The target is a SiaC family regulatory phosphoprotein domain-containing protein from Pseudomonadota.

Target sequence: MTDIYIPATSDTPEINFKFSSNTLSMSGEAYPENGVEFFRPILRQLQSHLTSLNGDAIEFNFQLTYFNSVSTKIFFSMFELLNEYAKAHPNCVLLNWHHDEDDDTILELGQDIQEDFTWIDFNAVVLA

Starting nanobody, numbered sequentially rather than by an antibody scheme: EVQLVESGGGLVQAGGSLRLSCVASGITIRGHLMAWYRQPPGNERDWVATIFPATTSAADSVKGRFTVSRDNAKNTLYLQMNSLEPEDTATYYCWDLLYMIWGQGTLVTVSS

In silico complex, binder last:
């Protein structure tokens, strides 16, 4: 599976999905005009990659500082994919949820994700 | 143009069985994470079962009675529902994660 790198723009995040090392990250801000169209090829590659694995560990670094409601729904879809992988392979998915110390909104979303996707190992990290 | 169309709903007595179908058009569903949800009358939509190539899973309330499966050649998702109970009465919806789309739903009514 080929690694994905998409540089950040003013309204789309940096995507750095290193499938070759199972280290995935998103950073910056996410409010694209057509979020579904921006994220679908990324979701397709993630879905395909997870299907090809057999218990390999995955680390996902969530490092977004702002995102809109469409992007939030897409993030829940990404984590649903990861959670199904983790059900088949317990303890194989680590989600590092980065948040600013003063940003309760992002932290609360992370807590919702932890509550909804119980097979994912969740780690809250304060951004420097 | 992408559509999911459910069928197979109807009236059934408690203890009975039904098989729901969800035919996809405009996309190929092979390898997709797909799910069944249901909406009981006057309630919110509840998760029922999920299929992904490596796994299937089901809500505790239906585990052992409902089985999700997929026929890639027919581009169709199935929900086999056995030992139906009146609380299974709901409109059942098919969902595809990659395209984030729902079907129109098929009504299942279980009489006592």
């Amino acid at each position: 599976m080929t690694d994905i790198y998409i540089p950040a723009t003013s309204d789309t995040p940096e995507i750095n999905f290193k499938f070759s090392s199972n280290t995935l990250s998103m950073s910056g801000e996410a409010y694209p005009e057509n979020g579904v169209e921006f994220f679908r090829p990324i979701l397709r590659q993630l879905q395909s990659h997870l299907t090809s694995l057999n218990g390999d560990a995955i680390e996902f670094n969530f490092q977004l500082t702002y995102f809109n409601s469409v992007s939030t729904k897409i993030f829940f879809s990404m984590f649903e994919l990861l959670n199904e992988y983790a059900k088949a392979h317990p303890n194989c998915v680590l989600l590092n949820w980065h948040h600013d110390e003063d940003d309760d909104t992002i932290l609360e979303l992370g807590q919702d994700i932890q509550e909804d996707f119980t097979w994912i190992d969740f780690n809250a990290v304060v951004l420097a | 143009e992408v559509q999911l169309v459910e069928s197979g709903g109807g009236l059934v007595q408690a203890g009975g069985s039904l098989r729901l179908s969800c035919v996809a058009s405009g996309i190929t569903i092979r390898g997709h994470l797909m799910a069944w949800y249901r909406q009981p009358p006057g309630n919110e939509r509840d998760w029922v079962a999920t299929i992904f190539p490596a796994t299937t899973s089901a809500a505790d309330s239906v585990k052992g009675r409902f089985t999700v499966s997929r026929d890639n050649a027919k581009n169709t998702l199935y929900l086999q529902m056995n030992s139906l109970e009146p609380e299974d009465t709901a409109t059942y919806y098919c969902w595809d994660l990659l395209y984030m789309i729902w079907g129109q739903g098929t009504l299942v009514t279980v009489s006592s």

Nothing here was measured: all structures and effects on binding are computed predictions.

## Step 1: H32N+L33K

H32N+L33K was predicted to bind far worse than the starting nanobody, and no reliable pose emerged. In the binder's CDR1, His32 had only grazed target Gln47, while Leu33 hydrogen-bonded to it through the backbone and packed against target Glu80, Leu81 and Glu84. Lysine might seem suited to those glutamates, but a charge beside Leu81 may have been costly.

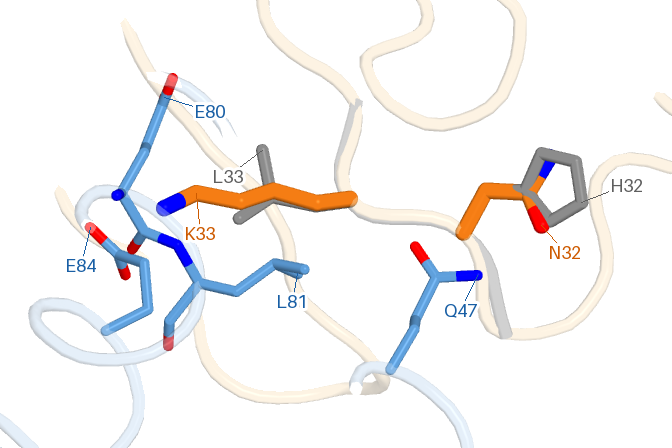
L33K and H32N overlaid on the earlier pose near target Gln47, Glu80, Leu81 and Glu84, with old side chains gray, new ones orange and target residues blue. In every panel, a dashed line is a polar contact in that particular model; the text follows the consensus of the predictions, so the two can differ.

## Step 2: W95N+L97Y

With W95N+L97Y, the model predicted a steep loss of binding and could not place the nanobody confidently. In CDR3, Trp95 had rested on target Glu80, and Leu97 on target Ser77, Glu80 and Leu81. A tyrosine ring may have been too bulky against that helix, though removing the tryptophan could also have mattered.

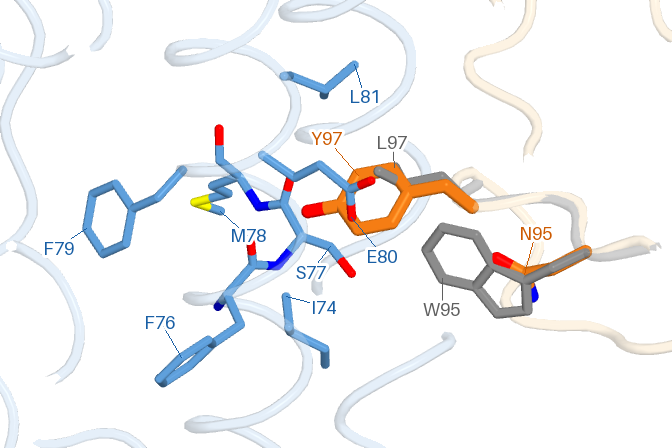
L97Y and W95N overlaid on the earlier pose near target Ser77, Glu80 and Leu81.

## Step 3: P53G+M100N

P53G+M100N was expected to reduce affinity sharply. The binder's Pro53, in CDR2, had touched target Thr51, and its Met100, in CDR3, had lain against target Ile74. Glycine has no side chain and asparagine is short and polar, so both nonpolar contacts may have suffered. The resulting pose was uncertain.

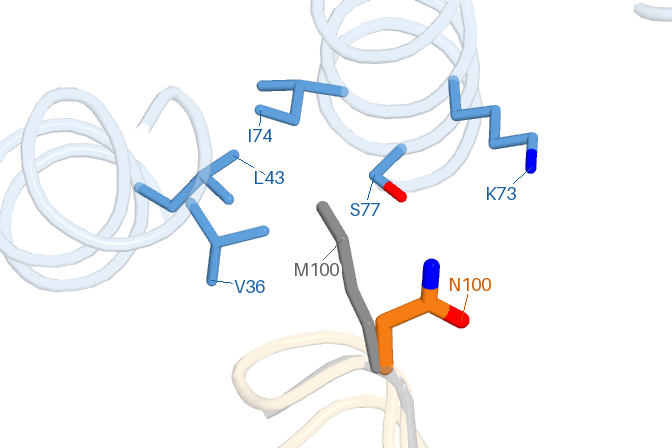
M100N overlaid on the earlier pose near target Val36, Lys73, Ile74 and Ser77.

## Step 4: F52H+W95M

Binding was predicted to fall greatly with F52H+W95M, which gave no dependable pose. The binder's Phe52 had nestled among target Gln47, Leu50, Leu81 and Glu84, and a smaller, more polar histidine probably suited those leucines less well. Methionine also replaced the ring that had covered target Glu80.

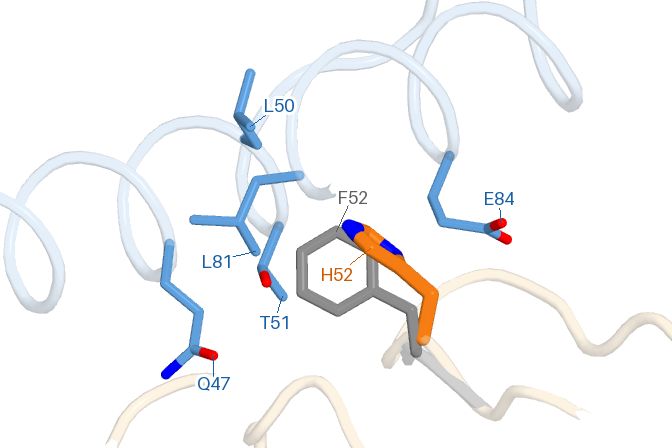
F52H overlaid on the earlier pose among target Gln47, Leu50, Thr51, Leu81 and Glu84.

## Step 5: H32Q+L97N

H32Q+L97N was predicted to boost binding, and it became the parent sequence. The binder's Gln32 packed against target Gln47, which histidine had barely reached. Its Asn97 gave up leucine's contact with target Leu81 but stayed against target Ser77 and Glu80, and hydrogen-bonded to both the side chain and backbone of Ser77. A small amide is a natural partner for serine, although either mutation could have driven the gain.

Elsewhere, binder Thr55 lost its contact with target Ala88, and binder Trp95 with target Glu80.

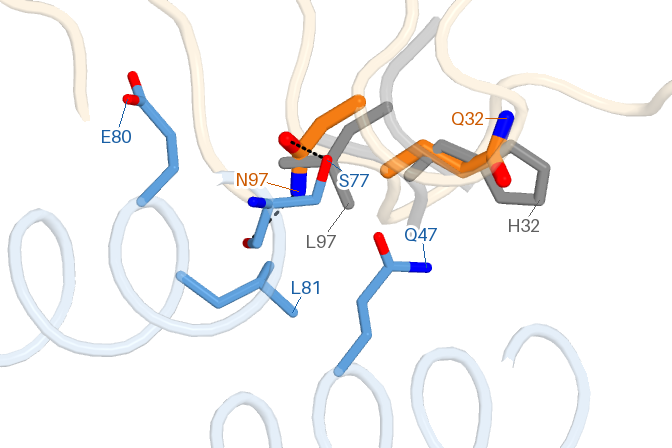
L97N and H32Q with target Gln47, Ser77, Glu80 and Leu81.

## Step 6: T50R+Y99H

Compared with the new parent, T50R+Y99H was predicted to bind much worse, with no trustworthy pose. The binder's Thr50 had sat against target Glu84, where arginine offered a complementary charge but perhaps too much bulk. Its Tyr99 had packed on target Arg40 and hydrogen-bonded to target Arg44; histidine offers those arginines a smaller ring.

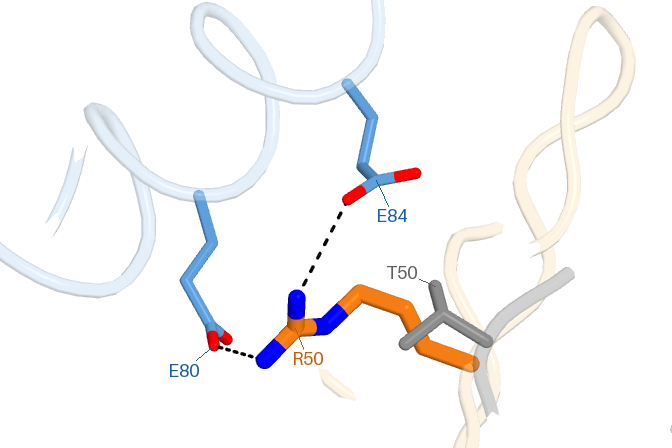
T50R beside target Glu80 and Glu84.

## Step 7: G31K+N97H

A large drop in affinity was expected from G31K+N97H, and the binder's placement became uncertain. Gly31 in CDR1 had just brushed target Gln47 and Thr51, possibly leaving little room for lysine. At binder position 97, histidine's ring may have been unable to reproduce the amide's hydrogen bonds to target Ser77.

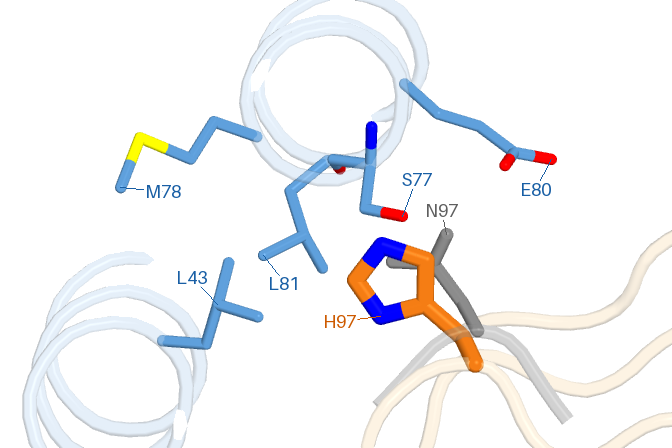
N97H near target Leu43, Ser77, Glu80 and Leu81.

## Step 8: A54S+N97L

A54S+N97L was predicted to diminish binding severely and yielded no convincing pose. The binder's Ala54 had no stable target contact, whereas restoring leucine at 97 removed the side chain that hydrogen-bonded to target Ser77. That loss is the more obvious explanation, though the starting design had docked with leucine there.

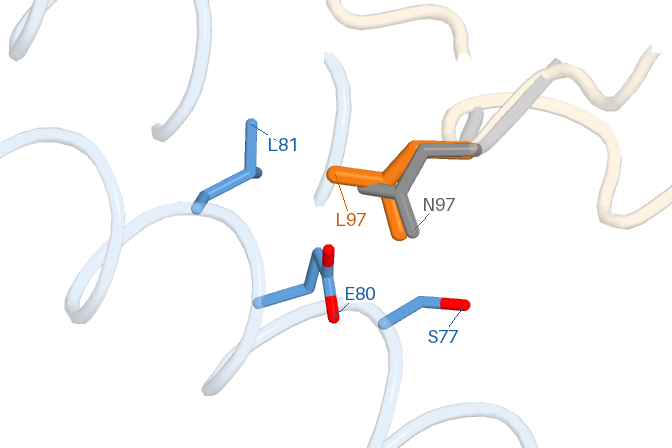
N97L overlaid on the earlier pose beside target Ser77, Glu80 and Leu81.

## Step 9: L33H+P53N

The model expected far weaker binding from L33H+P53N and settled on no clear pose. Binder Leu33 had packed against target Glu80, Leu81 and Glu84, and binder Pro53 against target Thr51. Both replacements were polar, and histidine, like lysine before it, may have been a poor neighbor for Leu81.

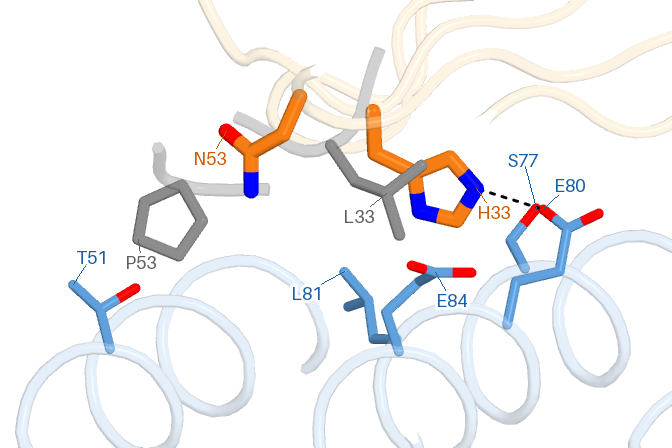
L33H and P53N near target Thr51, Glu80, Leu81 and Glu84.

## Step 10: A54G+N97L

A54G+N97L was predicted to bind far worse than the parent sequence. Binder position 54 made no lasting contact before or after, but the nanobody adopted a different pose, with Leu97 against target Ile6 and Pro41 instead of Ser77. Together with step 8, this suggested that Asn97 helped hold the binder in place, although both reversions also changed position 54.

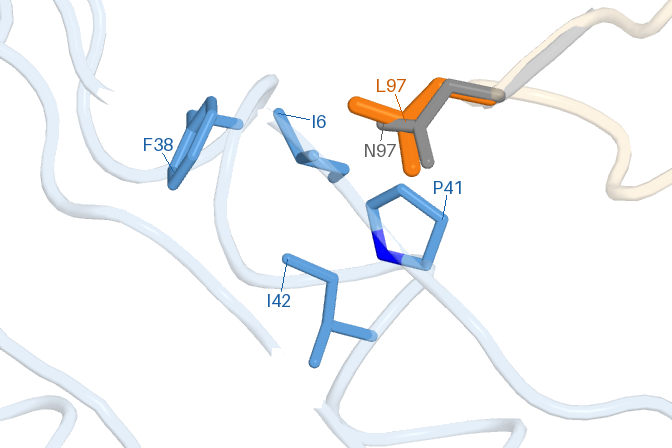
N97L, with the old binder overlaid on the new pose, near target Ile6, Phe38, Pro41 and Ile42.

## Step 11: L98W+Y99F

For L98W+Y99F, predicted affinity fell steeply and the pose was unreliable. Leu98 in CDR3 had fitted against target Leu43 and the long side chains of target Arg40 and Arg44, a space that tryptophan may have overfilled. Phenylalanine at binder position 99 kept a ring but lacked tyrosine's hydroxyl.

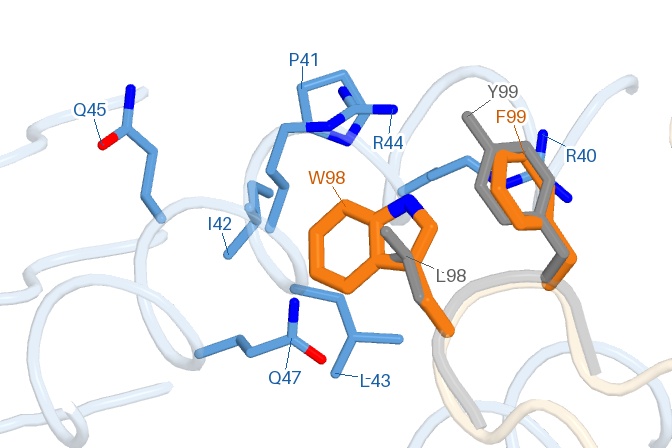
L98W and Y99F overlaid on the earlier pose near target Arg40, Leu43 and Arg44.

## Step 12: F52Y+S57T

F52Y+S57T was expected to reduce affinity greatly, leaving no confident placement. Tyrosine added a hydroxyl to the binder ring that had packed on target Leu50 and Leu81, where a polar group may have lacked a partner. Threonine added a methyl at binder Ser57, which could have disturbed its hydrogen bond to target Lys87.

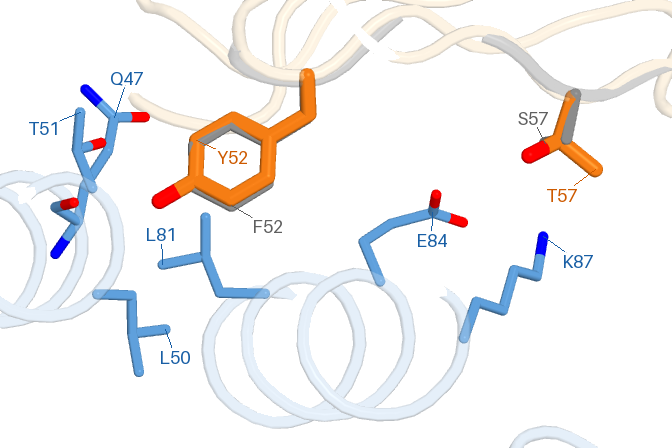
F52Y and S57T overlaid on the earlier pose near target Leu50, Leu81, Glu84 and Lys87.

## Step 13: R30S+Q32L

R30S+Q32L was predicted to bind worse, though less dramatically. Neither arginine nor serine at binder position 30 touched the target consistently. Binder Leu32 only skimmed target Gln47, where glutamine had packed, suggesting that the longer, polar side chain was a better match.

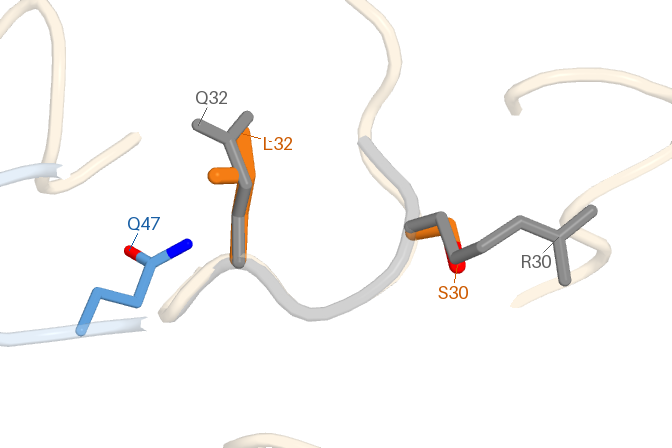
Q32L and R30S with target Gln47.

## Step 14: S57R+L98Y

Much weaker binding was predicted for S57R+L98Y, with no credible pose. Arginine replaced the binder serine that hydrogen-bonded to target Lys87, potentially bringing like charges together. Tyrosine at binder position 98 may also have crowded target Arg40, Leu43 and Arg44.

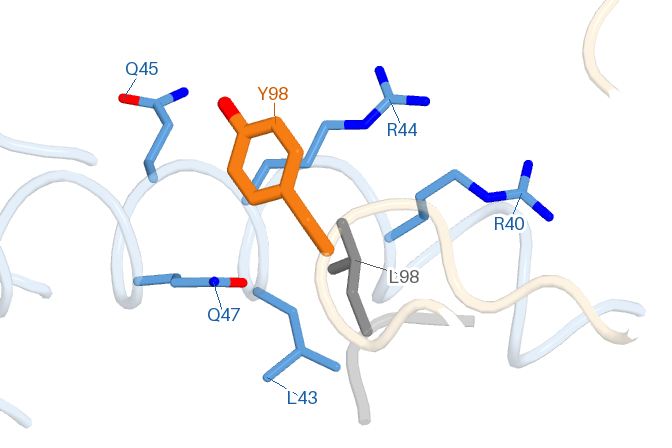
L98Y near target Arg40, Leu43, Arg44 and Gln47.

## Step 15: F52Y+L98V

F52Y+L98V was predicted to diminish binding heavily, and docking was uncertain. Binder Tyr52 again brought a hydroxyl toward target Leu50 and Leu81. Valine at binder position 98 stayed nonpolar but may have been too short to reach target Leu43 as leucine had.

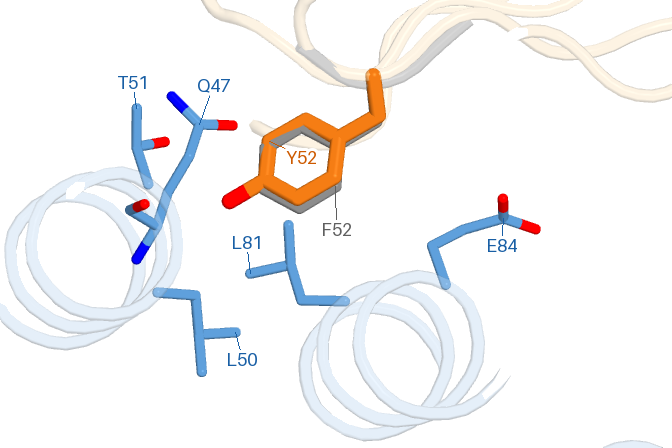
F52Y overlaid on the earlier pose among target Gln47, Leu50, Leu81 and Glu84.

## Step 16: F52Q+W95Q

Affinity was expected to drop sharply with F52Q+W95Q, which produced no firm pose. In this parent, binder Trp95 only grazed target Ser77, while binder Phe52 still packed on target Gln47, Leu50, Leu81 and Glu84. Losing the phenyl ring therefore seems the likelier cause, though the tryptophan may have supported the nanobody's own structure.

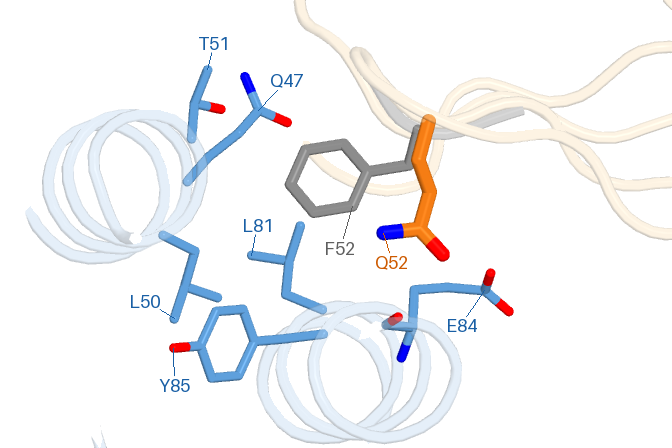
F52Q overlaid on the earlier pose near target Gln47, Leu50, Leu81 and Glu84.

## Step 17: Y99L+M100E

Y99L+M100E was predicted to bind far worse, without a well-defined pose. Leucine removed the binder's aromatic ring from target Arg40. Binder Met100 had spanned target Val36, Lys73, Ile74 and Ser77 in this parent, and glutamate probably suited that partly nonpolar patch poorly despite the nearby lysine.

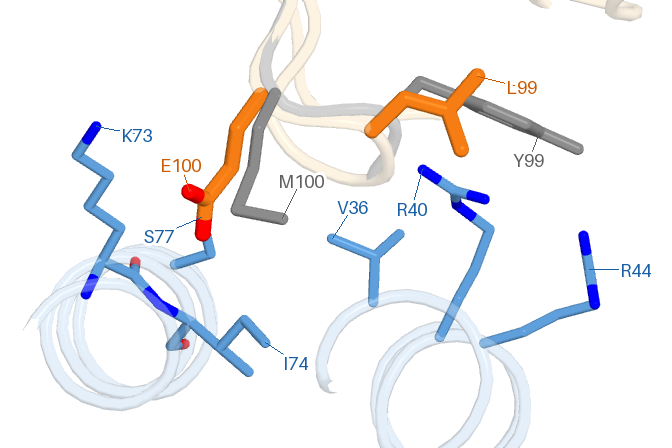
M100E and Y99L overlaid on the earlier pose near target Val36, Arg40, Arg44, Lys73 and Ile74.

## Step 18: P53A+Y99W

P53A+Y99W was expected to enhance affinity, and both mutations were kept. The binder's Ala53 preserved proline's contact with target Thr51. Its Trp99 stayed against target Arg40 but lost tyrosine's hydrogen bond to target Arg44, so that bond was evidently dispensable. A broader ring may pack better against arginine, but the contacts alone do not explain the gain or show which mutation produced it.

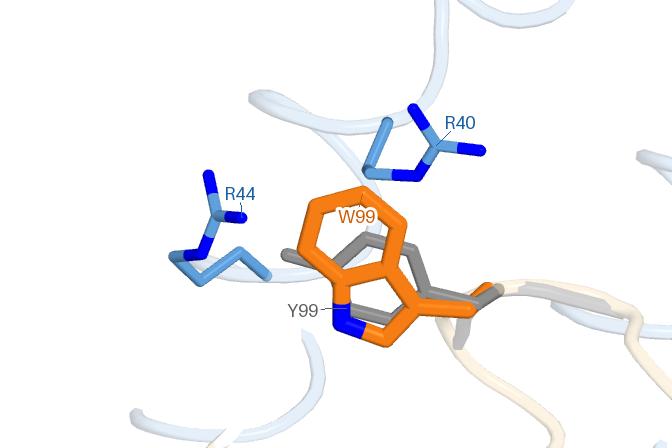
Y99W beside target Arg40 and Arg44.

## What this target wants

The best design carried H32Q+P53A+L97N+Y99W. It was predicted to bind far better than the starting nanobody, with a confidently modelled interface.

Final sequence: EVQLVESGGGLVQAGGSLRLSCVASGITIRGQLMAWYRQPPGNERDWVATIFAATTSAADSVKGRFTVSRDNAKNTLYLQMNSLEPEDTATYYCWDNLWMIWGQGTLVTVSS

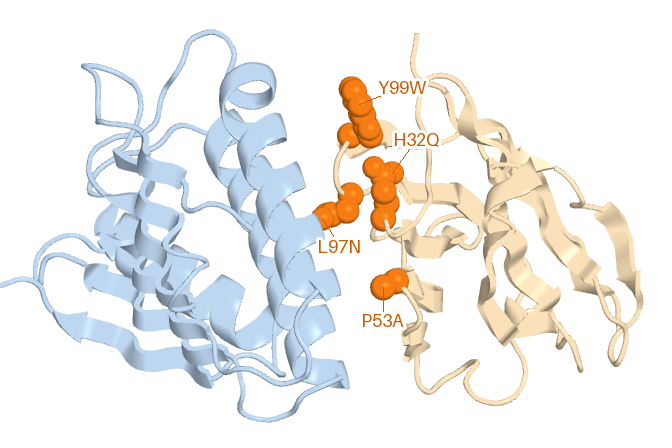
The whole final complex, with the target pale blue, the binder pale orange and side chains that differ from the start as orange spheres.

Every step changed two residues, so preferences at single positions remain inferences. On this helical face, the predictions favor a nonpolar center, with binder Phe52 against target Leu50 and Leu81 and binder Leu33 against target Glu80, Leu81 and Glu84. Around it, they favor binder Gln32 at target Gln47 and compact residues in CDR2: Thr50 at target Glu84, Ala53 at target Thr51, and Ser57 hydrogen-bonding to target Lys87.

In the binder's CDR3, they favor a small amide at 97 to hydrogen-bond with target Ser77, and leucine at 98 against target Arg40, Leu43 and Arg44, with a backbone hydrogen bond to Arg40. Position 99 appears to want a large aromatic on target Arg40, and position 100 a flexible nonpolar chain across target Val36, Ile74 and Ser77.

The predictions argue against polar replacements at binder positions 33, 52 and 100, rings at 97 and 98, and shrinking 98 or 99. Charge matching alone was a poor guide: every variant that introduced a charged residue near an opposite charge on the target was predicted to bind far worse.